The binder covered a surface made of several short helical stretches and the loops beside them, mixing aromatic and methionine side chains with polar and charged groups. That surface belonged to a predicted kinase from an unclassified Caudoviricetes phage, and the binder was a helical miniprotein of 74 residues. All structures and effects described here came from calculation, not from experiment.

Target sequence: MNQPQLIVMVGLPGSGKDYWIDQFMKQNPGQKWHVASSDAIIEAIAAEQGKTYSDVFDSASKLAMKRMDSEVTEAIKNRENIIWNQTNMAPGKRKSILSRFPKEYIKKAVVVTADPDVHRYRLKNRADTTGKSIPGHVIKSMRDNYVEPTREEGFDEIIHVDNT

Starting binder: SIKEVYDLMKILKKRGDVKEEEGEKLLDLFIEVAKNSSKEEAKKVYKDLGIFLYFQGEEIYGYRLQNLYKRLMN

Predicted starting complex, target first:
């Protein structure tokens, strides 16, 4: 009776959450993980059509959100290990995520940070390669309003990763 | 209306989640604001709504709002 695990990723856009997930899964090849990400669903739709993310974004974004929600519901029903791959910087968002999971889930937060210069470079590179740019005032506001996850929120473990 | 945008954001901020239909409603309300308000008012709402969507909601709504703003406000 292995307990299922939830990992809630926490971090700014461009902090390296996807890279950490990729390395984590490579380091744990015997474990099956469902990665919950609407971006990943949009990327899959684009690939199926031989198009780019930007090409399909407007038509696919609504469906991707619905599909992510449906996939998570099914994954929880099946007691699958889940990585929730969004920014999750707001305490209310994390509370909403955690409330979906039964008590038997081991619940972890993985907080991914990078040096400001490295983060700035990654954001620019993301904008250049995908066309998705995030206004500087949004990034500043996210930093200013960020509240670190705590065990009192319901996390069994909080892991901090410097992805500089 | 501007009031409707802020009222809905307040409710969703307390609840901690932004469901698909609520995200759609916020975007529809912003289209209305862009049509019926000054450029200065619309820009303020755009900034506040964008911060809310990126931080409390999902990045995907932030990007959709940016695309709308670009189309509606040049």
């Amino acid at each position: 009776m292995n307990q299922p695990q939830l990992i809630v990723m926490v971090g700014l856009p461009g902090s390296g959450k996807d890279y950490w997930i990729d390395q984590f899964m490579k380091q744990n090849p015997g474990q099956k993980w469902h990665v919950a990400s609407s971006d990943a669903i949009i990327e899959a739709i684009a690939a199926e059509q031989g198009k780019t993310y930007s090409d399909v974004f407007d038509s696919a974004s609504k469906l991707a959100m619905k599909r992510m929600d449906s996939e998570v519901t099914e994954a929880i029903k099946n007691r699958e290990n889940i990585i929730w791959n969004q920014t999750n910087m707001a305490p209310g968002k994390r509370k909403s995520i955690l409330s979906r999971f039964p008590k038997e889930y081991i619940k972890k937060a993985v907080v991914v940070t990078a040096d400001p210069d490295v983060h700035r470079y990654r954001l620019k590179n993301r904008a250049d390669t995908t066309g998705k740019s995030i206004p500087g005032h949004v990034i500043k506001s996210m930093r200013d309003n960020y509240v670190e996850p705590t065990r009192e929120e319901g996390f069994d473990e909080i892991i901090h990763v410097d992805n500089t | 209306s501007i009031k409707e945008v802020y009222d809905l954001m307040k409710i969703l901020k307390k609840r901690g989640d932004v469901k698909e239909e609520e995200g759609e409603k916020l975007l529809d309300l912003f289209i209305e604001v862009a049509k019926n308000s000054s450029k200065e008012e619309a820009k303020k709402v755009y900034k506040d709504l964008g911060i809310f969507l990126y931080f409390q909601g999902e990045e995907i709504y932030g990007y959709r709002l940016q695309n709308l703003y670009k189309r509606l406000m040049n």

At the outset, the binder's third helix lay along the target's H137 to Y146 stretch and reached M89 and A90. Its fourth helix faced target F57, S61 and M65 on one side and the K132 to P135 loop on the other. Every replacement below was made in the binder, on the best design so far.

## Step 1: E58L, Q66V, N67L

The replacements E58L, Q66V and N67L ranked worse than the starting design. Each removed a hydrogen bond to the target: from E58 to Q86, from Q66 to the S133 backbone, and from N67 to D58. V66 still touched target P135 and L67 met F57, but these nonpolar contacts apparently did not repay the combined loss.

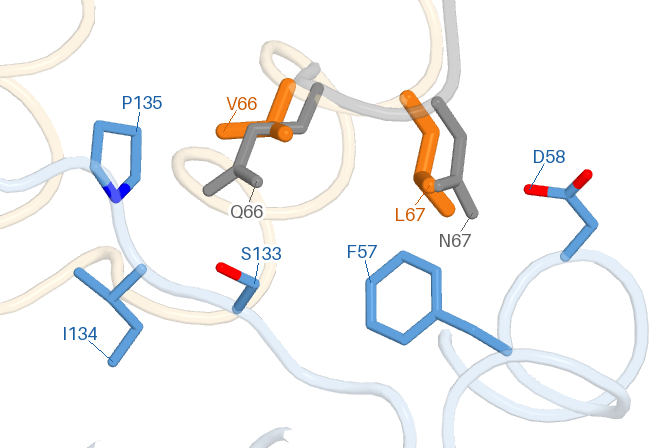
Q66V and N67L near target F57, D58, S133 and P135, with old side chains gray, new ones orange and target residues blue. These views use one predicted model apiece and draw its polar contacts as dashes; some don't hold up in repeat predictions, and the text doesn't count them.

## Step 2: K47E, I51S, R64K

With K47E, I51S and R64K, predicted binding was stronger, and this became the best design so far. E47 stayed against target H137, the smaller S51 only grazed H137, V138 and S141, and K64 kept target F57 while leaving S61. Contacts mostly shrank, so they did not explain the gain.

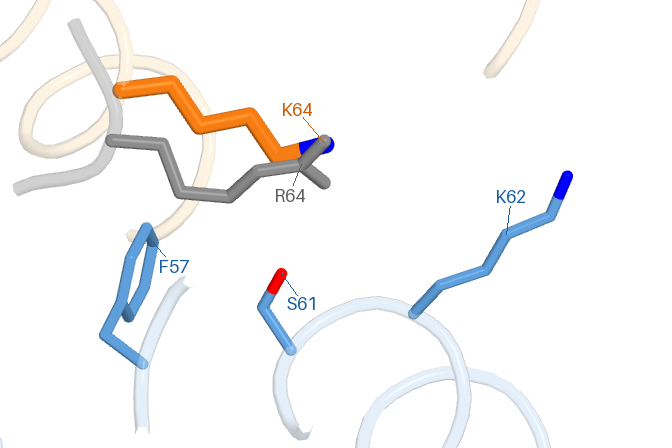
R64K beside target F57, S61 and K62.

## Step 3: F55K, Y63L

The pair F55K and Y63L was predicted to bind far more weakly. F55, in the third helix, had nestled among target M89, A90, M142, N145 and Y146, whereas lysine reached only N145. L63 retained the tyrosine's partners, target Y53, F57 and K132, so placing a charge in the largely nonpolar pocket was the likelier cost.

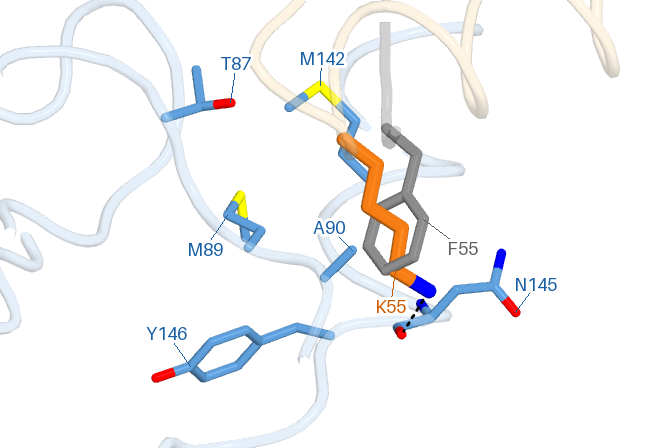
F55K among target M89, A90, M142, N145 and Y146.

## Step 4: E20K, E47K, F55L

Combining E20K, E47K and F55L left predicted binding about the same, and the replacements were not kept. Binder position 20 lost a marginal contact with target K62, and position 47 touched H137 with either charge. Leucine reached only A90 and N145 in the target pocket, suggesting that a smaller hydrophobic group could be tolerated in this combination.

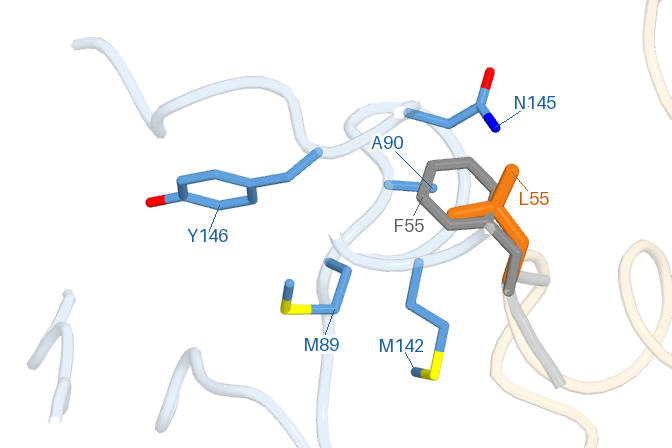
F55L with target M89, A90, M142, N145 and Y146.

## Step 5: E59Y, I60W, R71N

A design carrying E59Y, I60W and R71N ranked far worse. In the fourth helix, E59 had hydrogen-bonded to target T87, I60 had rested on F57 and M65, and R71 had formed a salt bridge with D58. The variant could not be placed reliably on the target, perhaps because adjacent large rings did not fit.

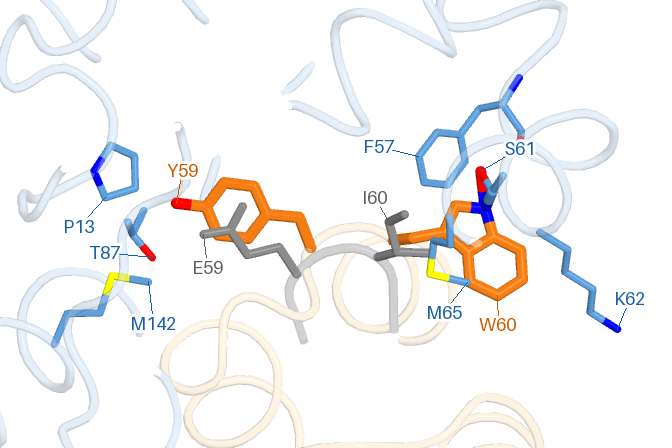
I60W and E59Y near target F57, M65 and T87.

## Step 6: Y46F, E47P

Y46F with E47P was expected to reduce affinity. F46 lost the tyrosine's faint contact with target P135 and H137, while P47 still touched H137. So little changed at the interface that the cause may have been internal, since proline lacks the backbone NH used in helical hydrogen bonding.

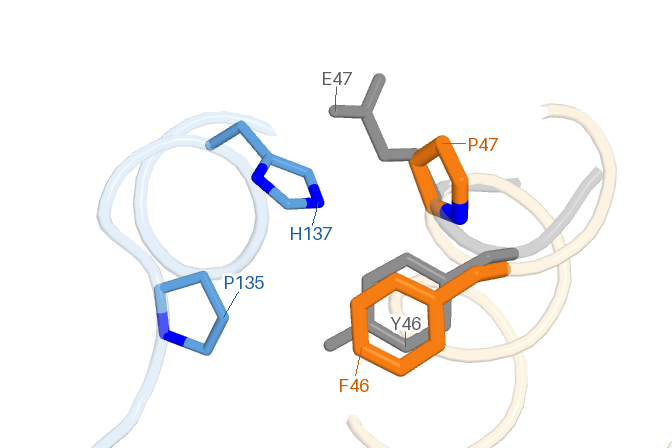
E47P and Y46F beside target P135 and H137.

## Step 7: F55H, R71S

Predicted binding was weaker after F55H and R71S. The smaller, more polar histidine kept target A90 and N145 but lost M89, M142 and Y146, and S71 gave up the salt bridge to target D58. Either change could have contributed.

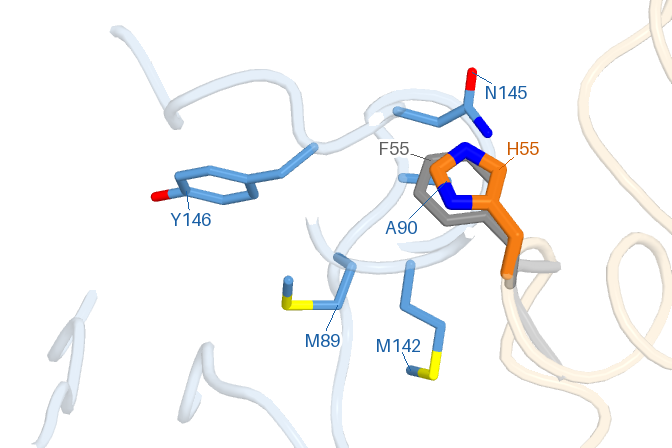
F55H facing target M89, A90, M142, N145 and Y146.

## Step 8: S51Y, K64L

S51Y and K64L together ranked worse. Y51 lay against target S141 and M142 and hydrogen-bonded to N145, while L64 added target D58 and S61 to its contact with F57. However, binder E47, Y63 and Q66 lost their contacts with H137, Y53 and P135, respectively. The added bulk may have unsettled the neighbouring fit.

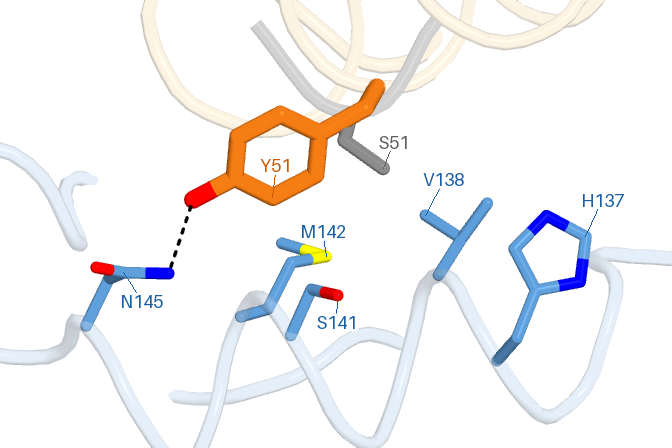
S51Y near target H137, S141, M142 and N145.

## Step 9: E47F, F55L, G57A

The variant with E47F, F55L and G57A was predicted to bind more weakly. F47 still met target H137, L55 touched M89, M142 and N145, and A57, in a binder loop, lost glycine's slight contact with K93. The binder shifted, gaining a salt bridge from its E58 to target R126 but separating I60 from target F57 and Y61 from M65. Removing a loop glycine may have encouraged the movement.

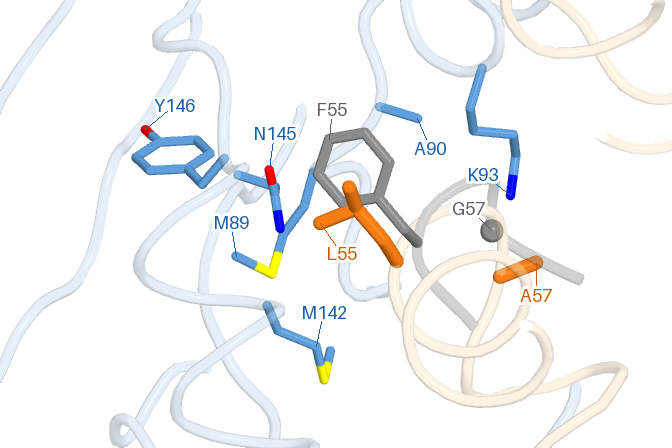
F55L and G57A near target M89, K93, M142 and N145.

## Step 10: E59N, I60Y

E59N and I60Y were expected to reduce affinity sharply. Asparagine removed a negative charge near target D39 but lost the hydrogen bond to T87. Y60 lay against target S61 and K62 instead of F57 and M65, and binder Q66 lost its bond to the S133 backbone. The fourth helix seemed to have been poorly seated.

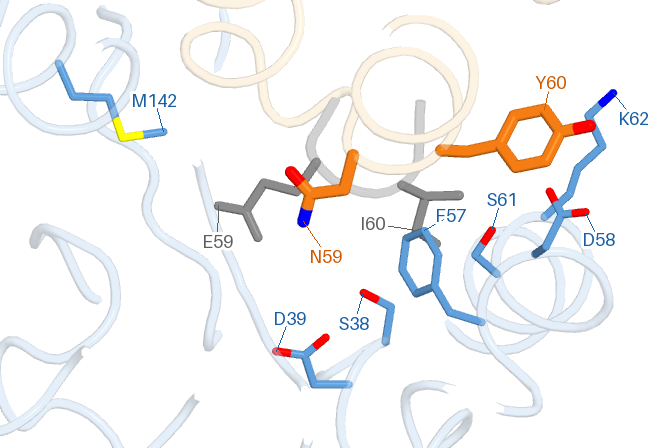
I60Y and E59N near target D39, F57, S61 and K62.

## Step 11: E59K, I60A, R71K

Predicted binding was much weaker with E59K, I60A and R71K. K59 formed a salt bridge with target D39 and a hydrogen bond with Y53, but abandoned T87. A60 touched target F57 without reaching M65, and K71 did not preserve the salt bridge to D58. Better charge pairing at one site apparently could not offset these losses.

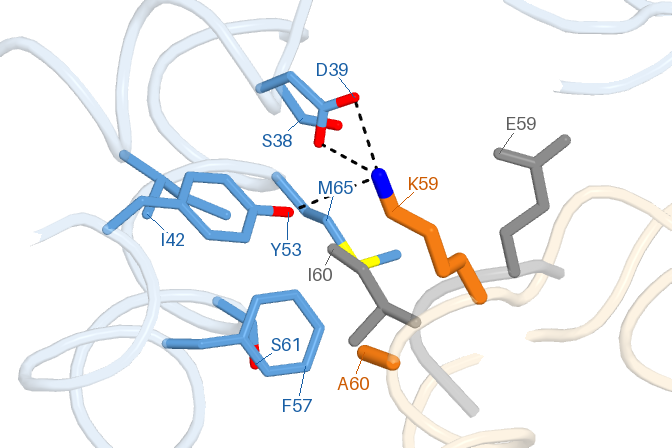
E59K and I60A near target D39, Y53, F57 and M65.

## Step 12: Y46W, N67S

The replacements Y46W and N67S ranked far worse. Tryptophan made fuller contact with target P135 and H137, while S67, like asparagine, hardly engaged the target. Binder Q66 lost its hydrogen bond to the S133 backbone, although Y63 gained one to target R126. The larger ring may have disturbed the fit along the target loop, but the size of the drop was not well explained.

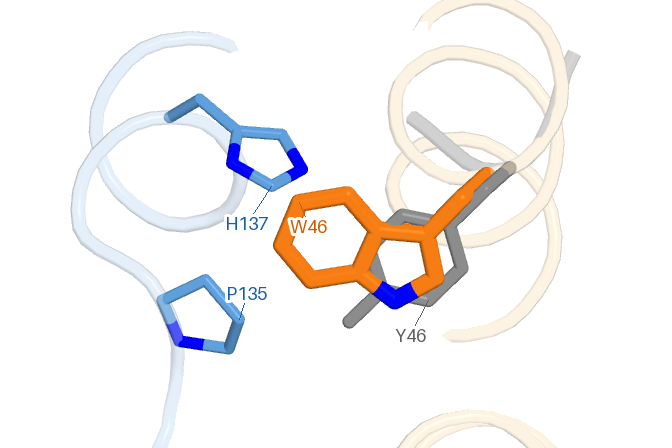
Y46W beside target P135 and H137.

## Step 13: F55Y, Y63W

With F55Y and Y63W, the binder was predicted to bind more weakly. Y55 kept most of the target pocket and hydrogen-bonded to the N145 backbone, but lost Y146. W63 retained target Y53, F57 and K132 and added S133. The contacts offered no clear cause, although both sites may have had little spare room.

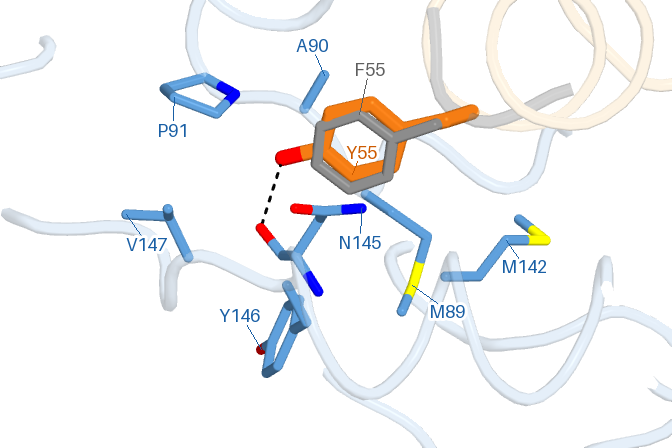
F55Y among target M89, A90, M142, N145 and Y146.

## Step 14: F55K, Y63K

F55K paired with Y63K was expected to reduce affinity greatly. K55 touched target A90 and N145 and hydrogen-bonded to the N145 backbone, but missed both methionines and Y146. K63 kept only target F57. Flexible, charged chains were probably poor substitutes for rings that had covered nonpolar surface.

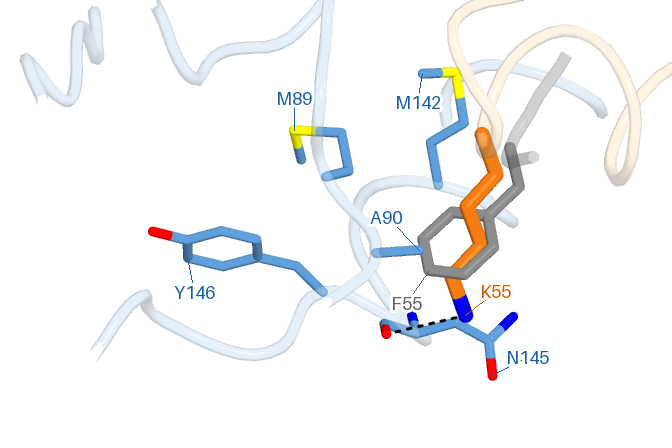
F55K near target M89, A90, M142, N145 and Y146.

## Step 15: Y61A, N67L

Y61A and N67L ranked better and were carried forward. A61 gave up target M65, which binder E20 now touched. L67 rested on target F57, where asparagine had made only glancing contact, plausibly a better match for an aromatic face. N67L had also appeared in step 1, but this time Q66 and E58 were left intact. Its contribution could not be separated from that of Y61A.

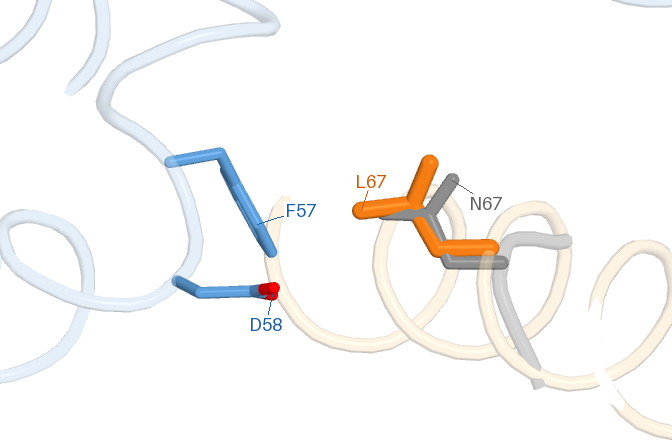
N67L beside target F57 and D58.

## Step 16: G50T, E58R

G50T and E58R were expected to enhance affinity, and both were kept. Glycine had only brushed target V138, whereas T50 hydrogen-bonded to H137, as did the backbone of binder E47. Neither E58 nor R58 engaged the target consistently, and the salt bridge from binder R71 to target D58 disappeared. The new bonds to H137 offered the most direct explanation, though G50T was not tested alone.

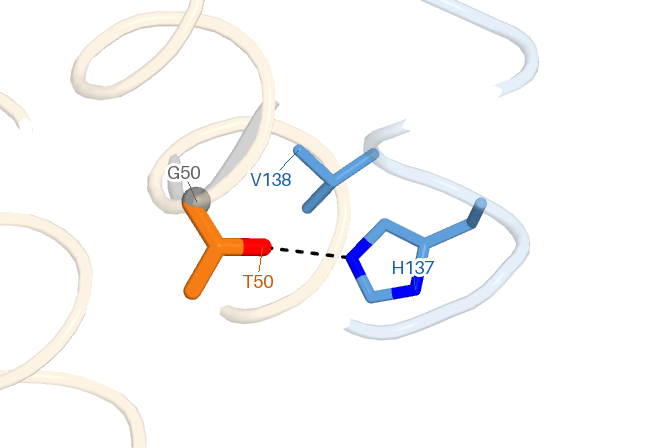
G50T near target H137 and V138.

## The resulting design

The design from step 16 was the best overall. It carried K47E, G50T, I51S, E58R, Y61A, R64K and N67L, ranked far better than the start, and had a confidently predicted interface.

Final binder: SIKEVYDLMKILKKRGDVKEEEGEKLLDLFIEVAKNSSKEEAKKVYEDLTSFLYFQGREIAGYKLQLLYKRLMN

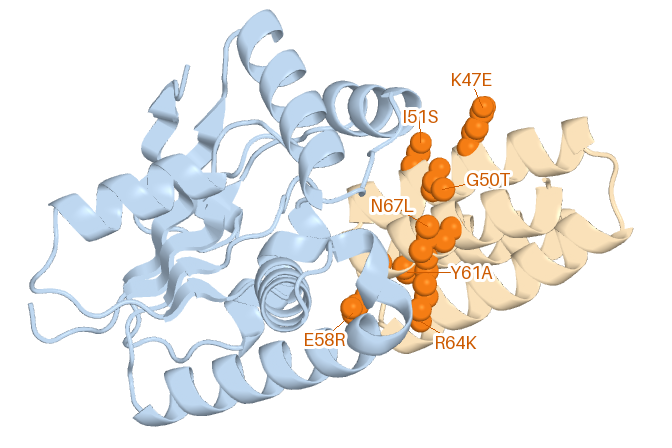
The whole final complex, with the target pale blue, the binder pale orange and side chains that differ from the start as orange spheres.

## What the target wanted

Because replacements came in groups, preferences at individual positions remained inferences. The predictions favored phenylalanine at binder position 55, in the pocket of target M89, A90, M142, N145 and Y146, with Y54 alongside on V138 and M142. Leucine was tolerated there in one combination. They also favored covering target F57 with a medium-sized aliphatic group at 60, tyrosine at 63, the lysine chain at 64 and leucine at 67.

Around these nonpolar contacts, the favored polar groups were T50 for target H137, Q66 for the S133 backbone, and E59 for T87, despite the like charge of nearby target D39. Position 51 did well with a small serine.

The predictions argued against lysine at 55 or 63, proline at 47, bulkier rings at 46, 51 or 60, and replacing E59 and I60 together. An added hydrogen bond or salt bridge often came with weaker predicted binding when established contacts were lost alongside it.